The starting design was an 85-residue, four-helix minibinder modelled against an archaeal metallo-beta-lactamase domain-containing protein. All structures and effects on binding described here were computed, and none was measured.

Target sequence: MSADVLERVAERVYRIRERFVNLYVIDVGRIVLVDTGTKGAEPLVREALKELGKELADIRLVLLTHHHLDHVGTAGVWKREAKSTVLVHDDDADVVAGRERRKGKGIGLRAKTLIAFAGVFAWSMRVPPLEPDRRLTGHETIDLLGLPAVVIHVPGHTIGSCAFHLPTEGVLFAGDAVNGRQGSPVPPWFVEDPGAAIASFERLVAMRPRVLCPGHGDPVRNPPA

Starting binder sequence: DFEEFIDKFTDFLAEFLKKLSEAKNKDEIKKLFSKFRKKIKEFREEFKKIDSDSTEADMIKFILNMMDDSEIVDELEKNFEKKFD

Computed backbone of the complex, before any changes:
Amino acid sequence: MSADVLERVAERVYRIRERFVNLYVIDVGRIVLVDTGTKGAEPLVREALKELGKELADIRLVLLTHHHLDHVGTAGVWKREAKSTVLVHDDDADVVAGRERRKGKGIGLRAKTLIAFAGVFAWSMRVPPLEPDRRLTGHETIDLLGLPAVVIHVPGHTIGSCAFHLPTEGVLFAGDAVNGRQGSPVPPWFVEDPGAAIASFERLVAMRPRVLCPGHGDPVRNPPA
Amino acid sequence: DFEEFIDKFTDFLAEFLKKLSEAKNKDEIKKLFSKFRKKIKEFREEFKKIDSDSTEADMIKFILNMMDDSEIVDELEKNFEKKFD
């Protein structure tokens, strides 16, 4: 691991790369997290606070893009230890809270084995359920402690997937509605609703943010006009 | 070719899952994960030679990278070993 855990992607916006999943830090004097990695991301977040000169109590908001275990892995820690407010879309909230189970769709001859194997890994990565504090509905503006963020419902990868747009910074946190492939945006490969996923991907790319921050892969900077 | 690769890879995963379900003690689990780690490295190197820019190939690359992560795989192994505590 490098000496610096934070990669600046825009003014006040940083990436933490935990293995092959990204989580993001927005420094507005206090800290907003966008996603929380796997359960193994906890020491990375603690180191990020140290690098920014922040304390645990400074983590005020946790924005979850969707319910997958590689994005919600430390949300419960921050809700418990920092009293952070956790936000997620209503359509994913019951999965995060442990009241609903959901399976991705596998199509084709090999899908049964891949789904079974993914299930074994998901079982290993489980964390205790947590009750979200706010259920987002999409197409709304939320206040990140003085910084406006637009919530965009982008169903497909999961039914309750959300993107978060910072218009001032030109930053779009896409979760897994958009993945990064060597600096290019690509659609998600695992989906709950394939038709919705393609539409959501196309809509987000069409916004042409200054920086598109995917859940996996490198941020995409200044996509061509 | 990609089709041949994914057939071999999914066959390997199916056999691994079967052997995990049949394991009788911690030593068998450890042997299975030792072979798993070695095979995943081999598959990952083989996949690098395959020229594919598809959504399915992106999925396979992600799975291979996740399976090559020692912390993730170690956690999985420990969870299976706990069955024999």
């Amino acid at each position: 691991m490098s000496a610096d855990v934070l990669e600046r992607v825009a003014e006040r916006v940083y990436r933490i790369r935990e293995r092959f999943v990204n989580l993001y830090v927005i420094d507005v004097g206090r800290i907003v997290l966008v996603d929380t990695g796997t359960k193994g991301a906890e020491p990375l977040v603690r180191e990020a606070l140290k690098e920014l000169g922040k304390e645990l109590a400074d983590i005020r908001l946790v924005l979850l893009t969707h319910h997958h275990l590689d994005h919600v892995g430390t949300a419960g820690v921050w809700k418990r230890e920092a009293k952070s407010t956790v936000l997620v879309h209503d359509d994913d909230a019951d999965v995060v809270a442990g009241r609903e189970r959901r399976k991705g769709k596998g199509i084709g001859l090999r899908a049964k084995t891949l789904i079974a194997f993914a299930g074994v890994f998901a079982w290993s990565m489980r964390v205790p359920p947590l009750e979200p504090d706010r259920r987002l509905t999409g197409h709304e503006t939320i206040d990140l402690l003085g910084l406006p963020a637009v919530v965009i419902h982008v169903p497909g990868h999961t039914i309750g997937s959300c993107a978060f747009h910072l218009p001032t910074e030109g930053v779009l946190f896409a979760g897994d509605a958009v993945n990064g492939r060597q600096g290019s945006p690509v659609p998600p490969w695992f989906v709950e609703d394939p038709g919705a996923a393609i539409a959501s991907f196309e809509r987000l790319v069409a916004m042409r943010p200054r920086v598109l921050c995917p859940g996996h892969g490198d941020p995409v900077r200044n996509p061509p006009a | 070719d990609f089709e041949e690769f994914i057939d071999k890879f999914t066959d390997f995963l199916a056999e691994f899952l079967k052997k995990l379900s049949e394991a009788k003690n911690k030593d068998e689990i450890k042997k299975l994960f030792s072979k798993f780690r070695k095979k995943i490295k081999e598959f990952r190197e083989e996949f690098k030679k395959i020229d594919s820019d598809s959504t399915e190939a992106d999925m396979i690359k992600f799975i291979l990278n996740m399976m090559d992560d020692s912390e993730i795989v170690d956690e999985l192994e420990k969870n299976f070993e706990k069955k024999f505590d």

The binder's nonpolar face lay against a target helix bearing L114, F117, V120 and F121. Binder L13, F16, L17, F36 and M67 gathered around F117, while F62, on binder helix 3, rested against target loop residues F20, W189 and H216. Acidic binder residues formed salt bridges around this patch: E3, D7 and E56 with target R110, D58 with R181, D69 and E71 with R19, and E75 with K39. All substitutions below were made in the binder.

## Candidate 1: I6Q and F36Y

The I6Q/F36Y variant was predicted to associate with the target about as readily as the starting design, which remained the running best. On helix 1, Q6 kept the contact with target R110 and added a hydrogen bond. On helix 2, Y36 reached target F121 as well as F117. Losses elsewhere, including the salt bridge from binder E56 to R110, may have offset these gains.

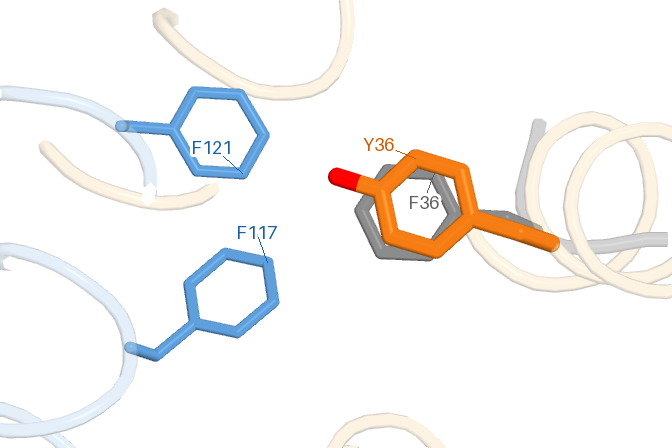
F36Y beside target F117 and F121, with the old side chain in gray, the new one in orange and target residues in blue. These views use one predicted model apiece and draw its polar contacts as dashes; the text counts only contacts that most of the models share.

## Candidate 2: F16K and M59I

Predicted affinity for the F16K/M59I variant went down, and it was set aside. Binder F16 had packed against target F117, whereas K16 found no lasting partner. On helix 3, I59 retained methionine's contacts with target L114 and W189. Replacing an aromatic ring with a charge beside a nonpolar patch was the likelier cost, although the two changes were not separated.

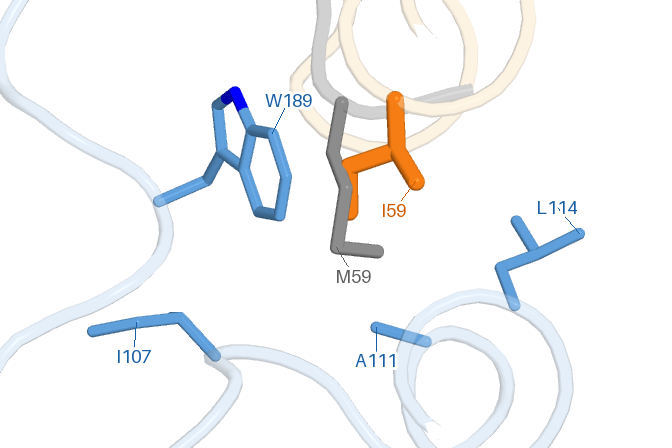
M59I with target I107, A111, L114 and W189.

## Candidate 3: L13A and F62R

With L13A and F62R, the binder was predicted to bind far more strongly, and it became the running best. A13 still touched target F117, while binder F9 gained contacts with L114 and F117, and binder F36 with F121. The smaller residue may have let its neighbours settle closer. R62 kept target H216 but gave up F20 and W189. Arginine may have suited the nearby acidic target residues, although no salt bridge appeared. Neither substitution could be credited alone.

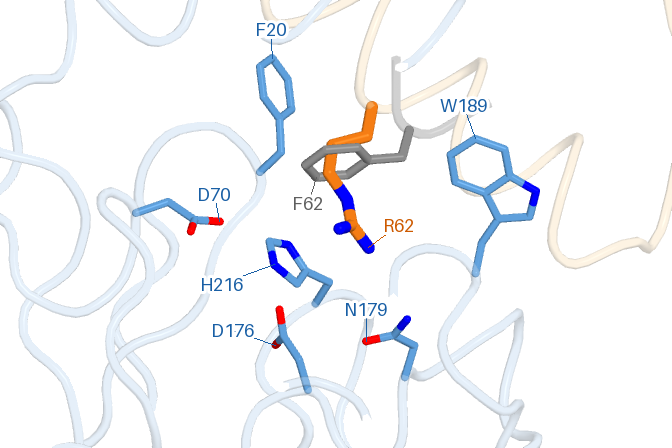
F62R among target F20, D70, D176, N179, W189 and H216.

## Candidate 4: E3M and N65Y

The E3M/N65Y variant was expected to associate about as readily as the running best and was not retained. M3 only grazed target R110, with which glutamate had formed a salt bridge. Y65, on helix 3, added target R19 to the existing contact with F20. Either the loss and gain cancelled, or neither position mattered much.

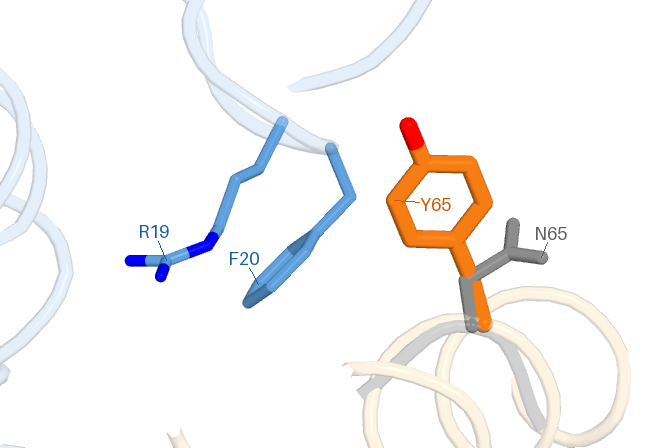
N65Y next to target R19 and F20.

## Candidate 5: A13L and D53Y

Predicted affinity fell sharply with A13L and D53Y, leaving the running best unchanged. L13 touched target F117, as alanine had, but the contacts that binder F9 and F36 had gained in candidate 3 disappeared. This supported the idea that a small residue 13 made room for its neighbours. In the loop before helix 3, Y53 also lost the packing and backbone hydrogen bond that D53 had made with target R181, so either change could have been responsible.

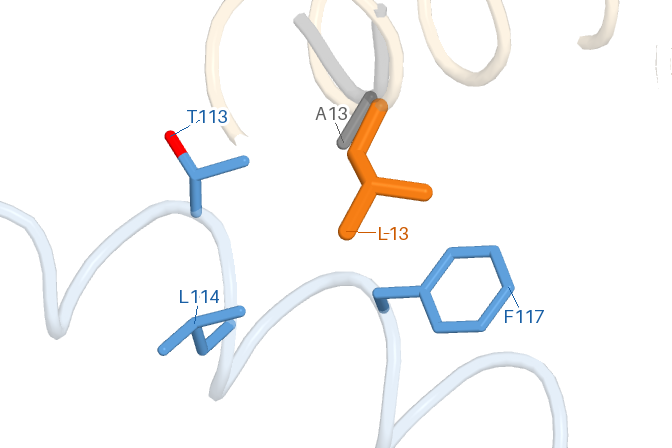
A13L facing target T113, L114 and F117.

## Candidate 6: V73M and E75M

Carrying V73M and E75M on helix 4, the binder was predicted to bind much more weakly and was dropped. M73 packed against target F121, which valine had scarcely reached, but binder I72 lost its contact with that ring. M75 lay against target K39 without glutamate's salt bridge or its contact with S124. The changes appeared to sacrifice a charge pair while merely exchanging one nonpolar contact for another.

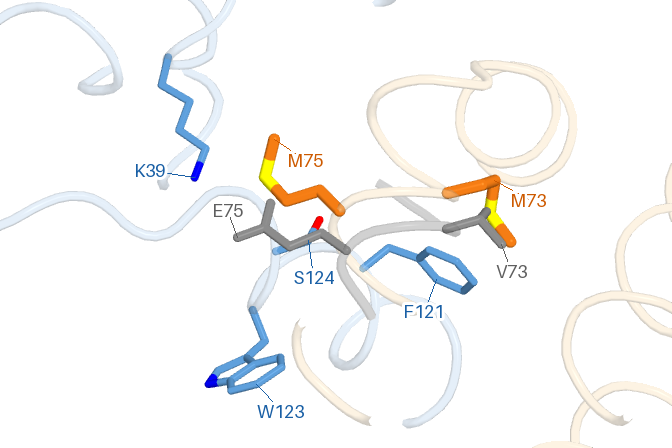
E75M and V73M with target K39, F121, W123 and S124.

## Candidate 7: I60V and M67A

The I60V/M67A variant was predicted to associate more readily than the running best and replaced it. Both substitutions shortened side chains on helix 3. V60 no longer reached target L114, and A67 kept F117 while losing F121. The contacts did not explain the improvement, though relief of crowding against the target helix was one possibility.

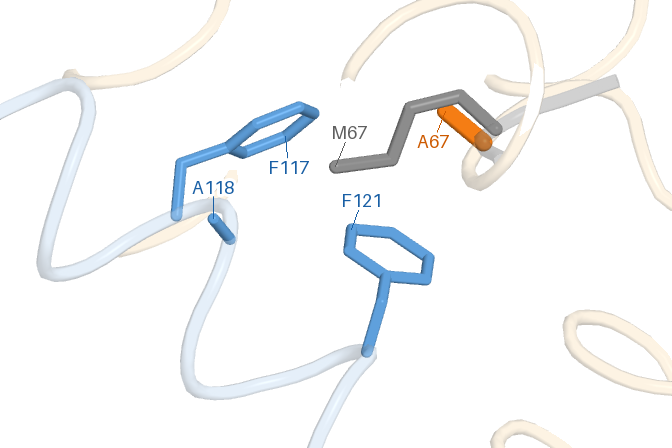
M67A near target F117, A118 and F121.

## Candidate 8: E3W and S54T

Computed affinity for the E3W/S54T variant dropped steeply, and it was discarded. W3 packed against target R110 in place of a salt bridge, and binder E56 lost its own bridge to that arginine. In the loop, T54 preserved serine's backbone hydrogen bond to target R181. Because candidate 4 had tolerated removal of the E3 charge, tryptophan's bulk, the wider loss of charge pairing or threonine's branching seemed likelier causes.

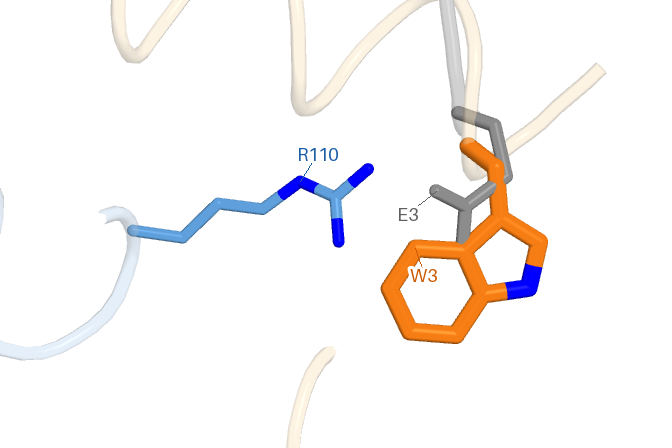
E3W against target R110.

## Candidate 9: L17Y and D58Q

With L17Y and D58Q, predicted binding was far weaker, and the running best stood. Binder L17 had fitted among target A116, F117 and V120, but the larger Y17 retained only V120. Q58 exchanged the salt bridge with target R181 for hydrogen bonds to N179 and the P187 backbone, plus packing on V186 and W189. Binder S54 also lost its hydrogen bond to R181. The new contacts, including a salt bridge from binder R62 to target D176, apparently failed to compensate.

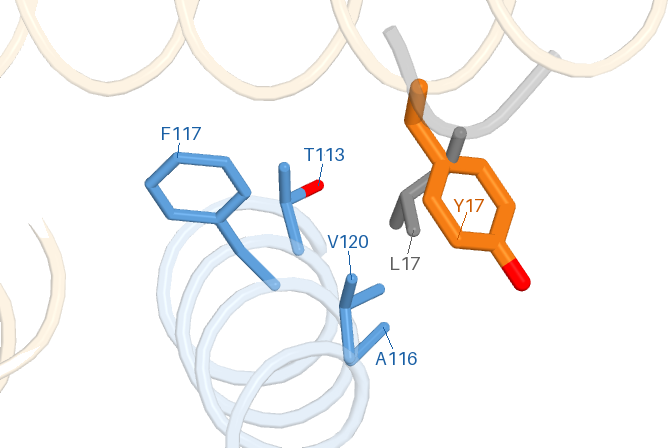
L17Y with target T113, A116, F117 and V120.

## Candidate 10: A14P and R62A

The A14P/R62A variant was modelled as associating less readily and was not kept. P14, like alanine, only brushed target T113, but its binder neighbours F16 and L17 lost contact with F117, consistent with proline distorting helix 1. R62 had been lying against target F20 and H216, whereas A62 reached neither and only skimmed W189. Both changes plausibly contributed.

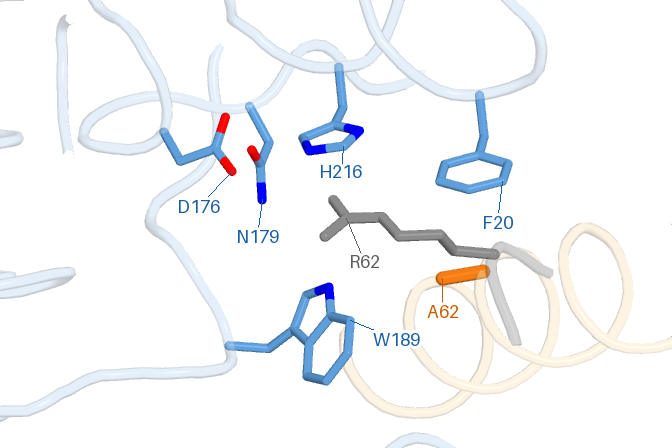
R62A amid target F20, D176, N179, W189 and H216.

## Candidate 11: A13Y and F36I

Predicted affinity for the A13Y/F36I variant was much lower, so neither substitution was carried forward. Y13 packed on target A116 and F117 and hydrogen-bonded to their backbone, where alanine had simply touched F117. I36 kept F117 but lost F121. The added hydrogen bonding may have been outweighed by renewed bulk at position 13, loss of the ring at 36, or both.

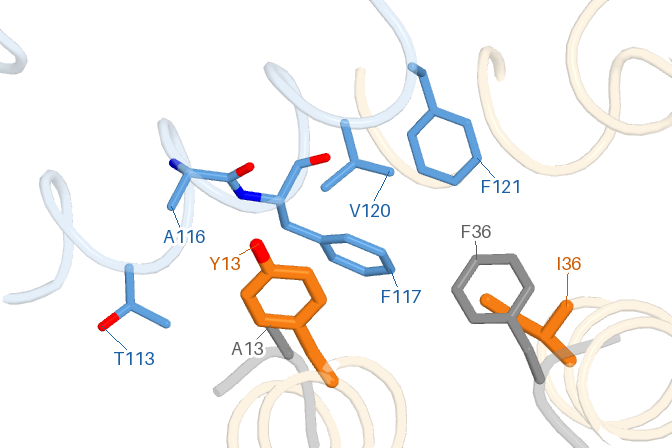
A13Y and F36I along target T113, A116, F117, V120 and F121.

## Candidate 12: T55W and E75Q

Bearing T55W and E75Q, the binder was expected to bind more weakly than the running best, which was retained. Near the start of helix 3, W55 traded threonine's contact with target P187 for I107 and W189. Q75 touched target S124 but lacked the salt bridge to K39. As glutamine resembles glutamate in size, this result and candidate 6 suggested that the charge mattered, though neither isolated it.

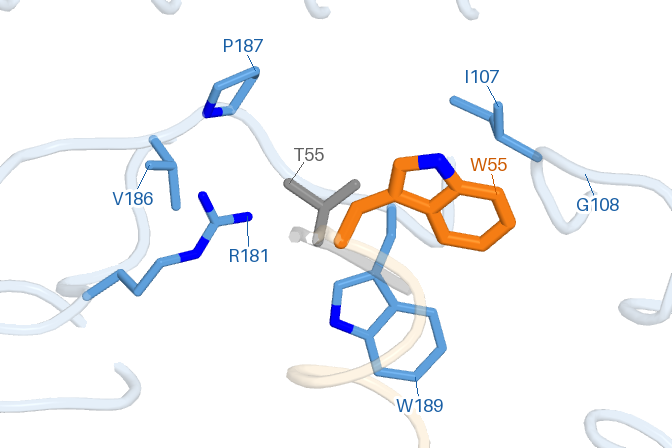
T55W among target I107, G108, R181, V186, P187 and W189.

## Candidate 13: E56H and D69L

The E56H/D69L variant was predicted to associate far less readily and was set aside. On helix 3, H56 lost the salt bridge to target R110 and barely reached I107 and G108. L69, in the loop before helix 4, still lay against target R19 but could not pair with its charge. Removing acidic partners from both flanks of the interface probably explained the decline.

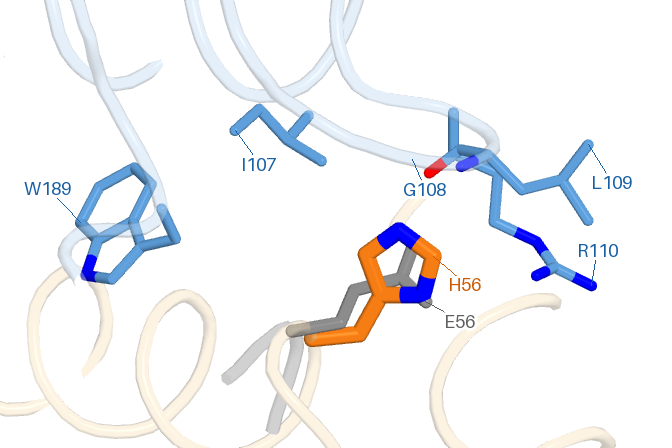
E56H near target I107, G108, L109, R110 and W189.

## Candidate 14: I29V and M59F

Predicted affinity rose for the I29V/M59F variant, which became the running best. Residue 29, on helix 2, had no consistent target contact before or after. F59 kept methionine's contact with target W189 and extended to F190, while binder E56 gained L114. A ring fitting beside these aromatic residues was the more evident explanation, although an indirect effect of V29 could not be excluded.

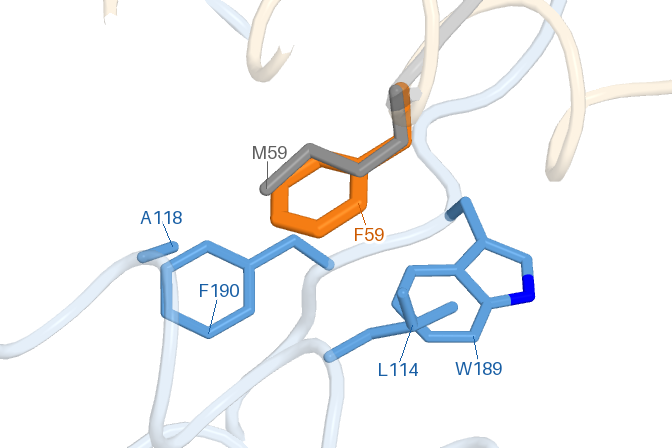
M59F with target L114, A118, W189 and F190.

## Candidate 15: I40M and T55D

With I40M and T55D, the binder was predicted to bind far more weakly and was not adopted. On helix 2, M40 packed against target F117, which isoleucine had hardly touched. D55 kept target W189, lost P187 and formed a salt bridge with R181, as did binder D53 in place of its backbone hydrogen bond. Binder I6 and E56 lost target L114. The contacts gave no clear explanation, though clustering aspartates near binder D58 may have been unfavorable.

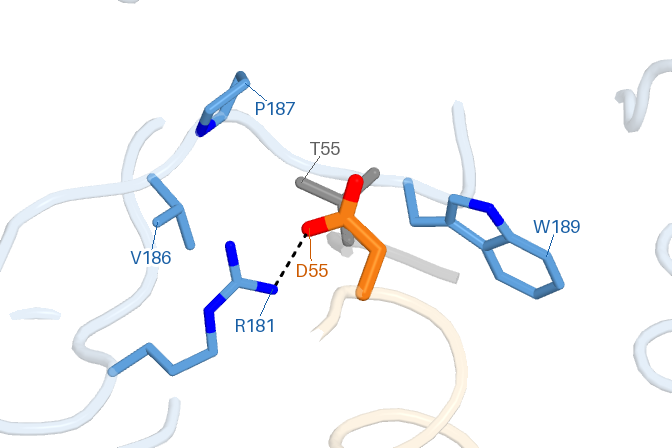
T55D beside target R181, V186, P187 and W189.

## The final design and the target's preferences

The best design overall was candidate 14, carrying L13A, I29V, M59F, I60V, F62R and M67A. Its interface was modelled with confidence, and its predicted binding was far stronger than that of the starting design.

Final binder sequence: DFEEFIDKFTDFAAEFLKKLSEAKNKDEVKKLFSKFRKKIKEFREEFKKIDSDSTEADFVKRILNMADDSEIVDELEKNFEKKFD

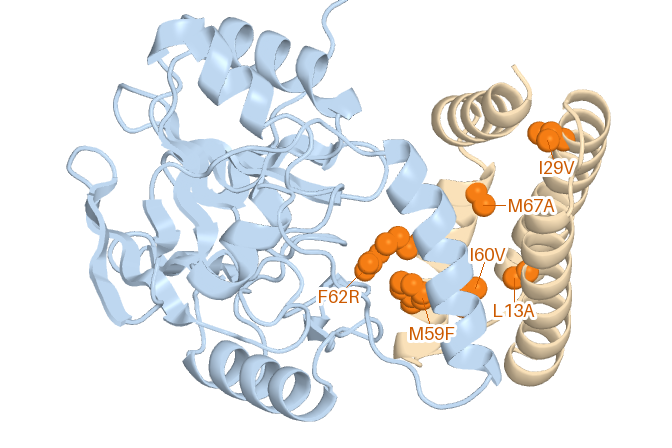
The final complex, with the target in pale blue, the binder in pale orange and side chains differing from the start as orange spheres.

Because substitutions came in pairs, preferences at single positions remained inferences. The predictions favored a close nonpolar fit around target F117 and F121, supplied by binder F9, F16, L17, F36, I63, M66, I72 and L76, with small residues at 13, 60 and 67. Against the target's loops, they favored phenylalanine at binder position 59 for W189 and F190, arginine at 62 for F20 and H216, and threonine at 55 for P187 and W189.

At the rim, the predictions favored acidic binder residues facing the target's positive charges: E56 for R110, D58 for R181, D69 for R19 and E75 for K39, along with backbone hydrogen bonds from binder D53 and S54 to R181. They disfavored variants that replaced those acids, added bulk at 13 or 17, put lysine at 16 or placed proline within helix 1. Extra contacts alone were a poor guide to predicted affinity, especially when they displaced existing ones.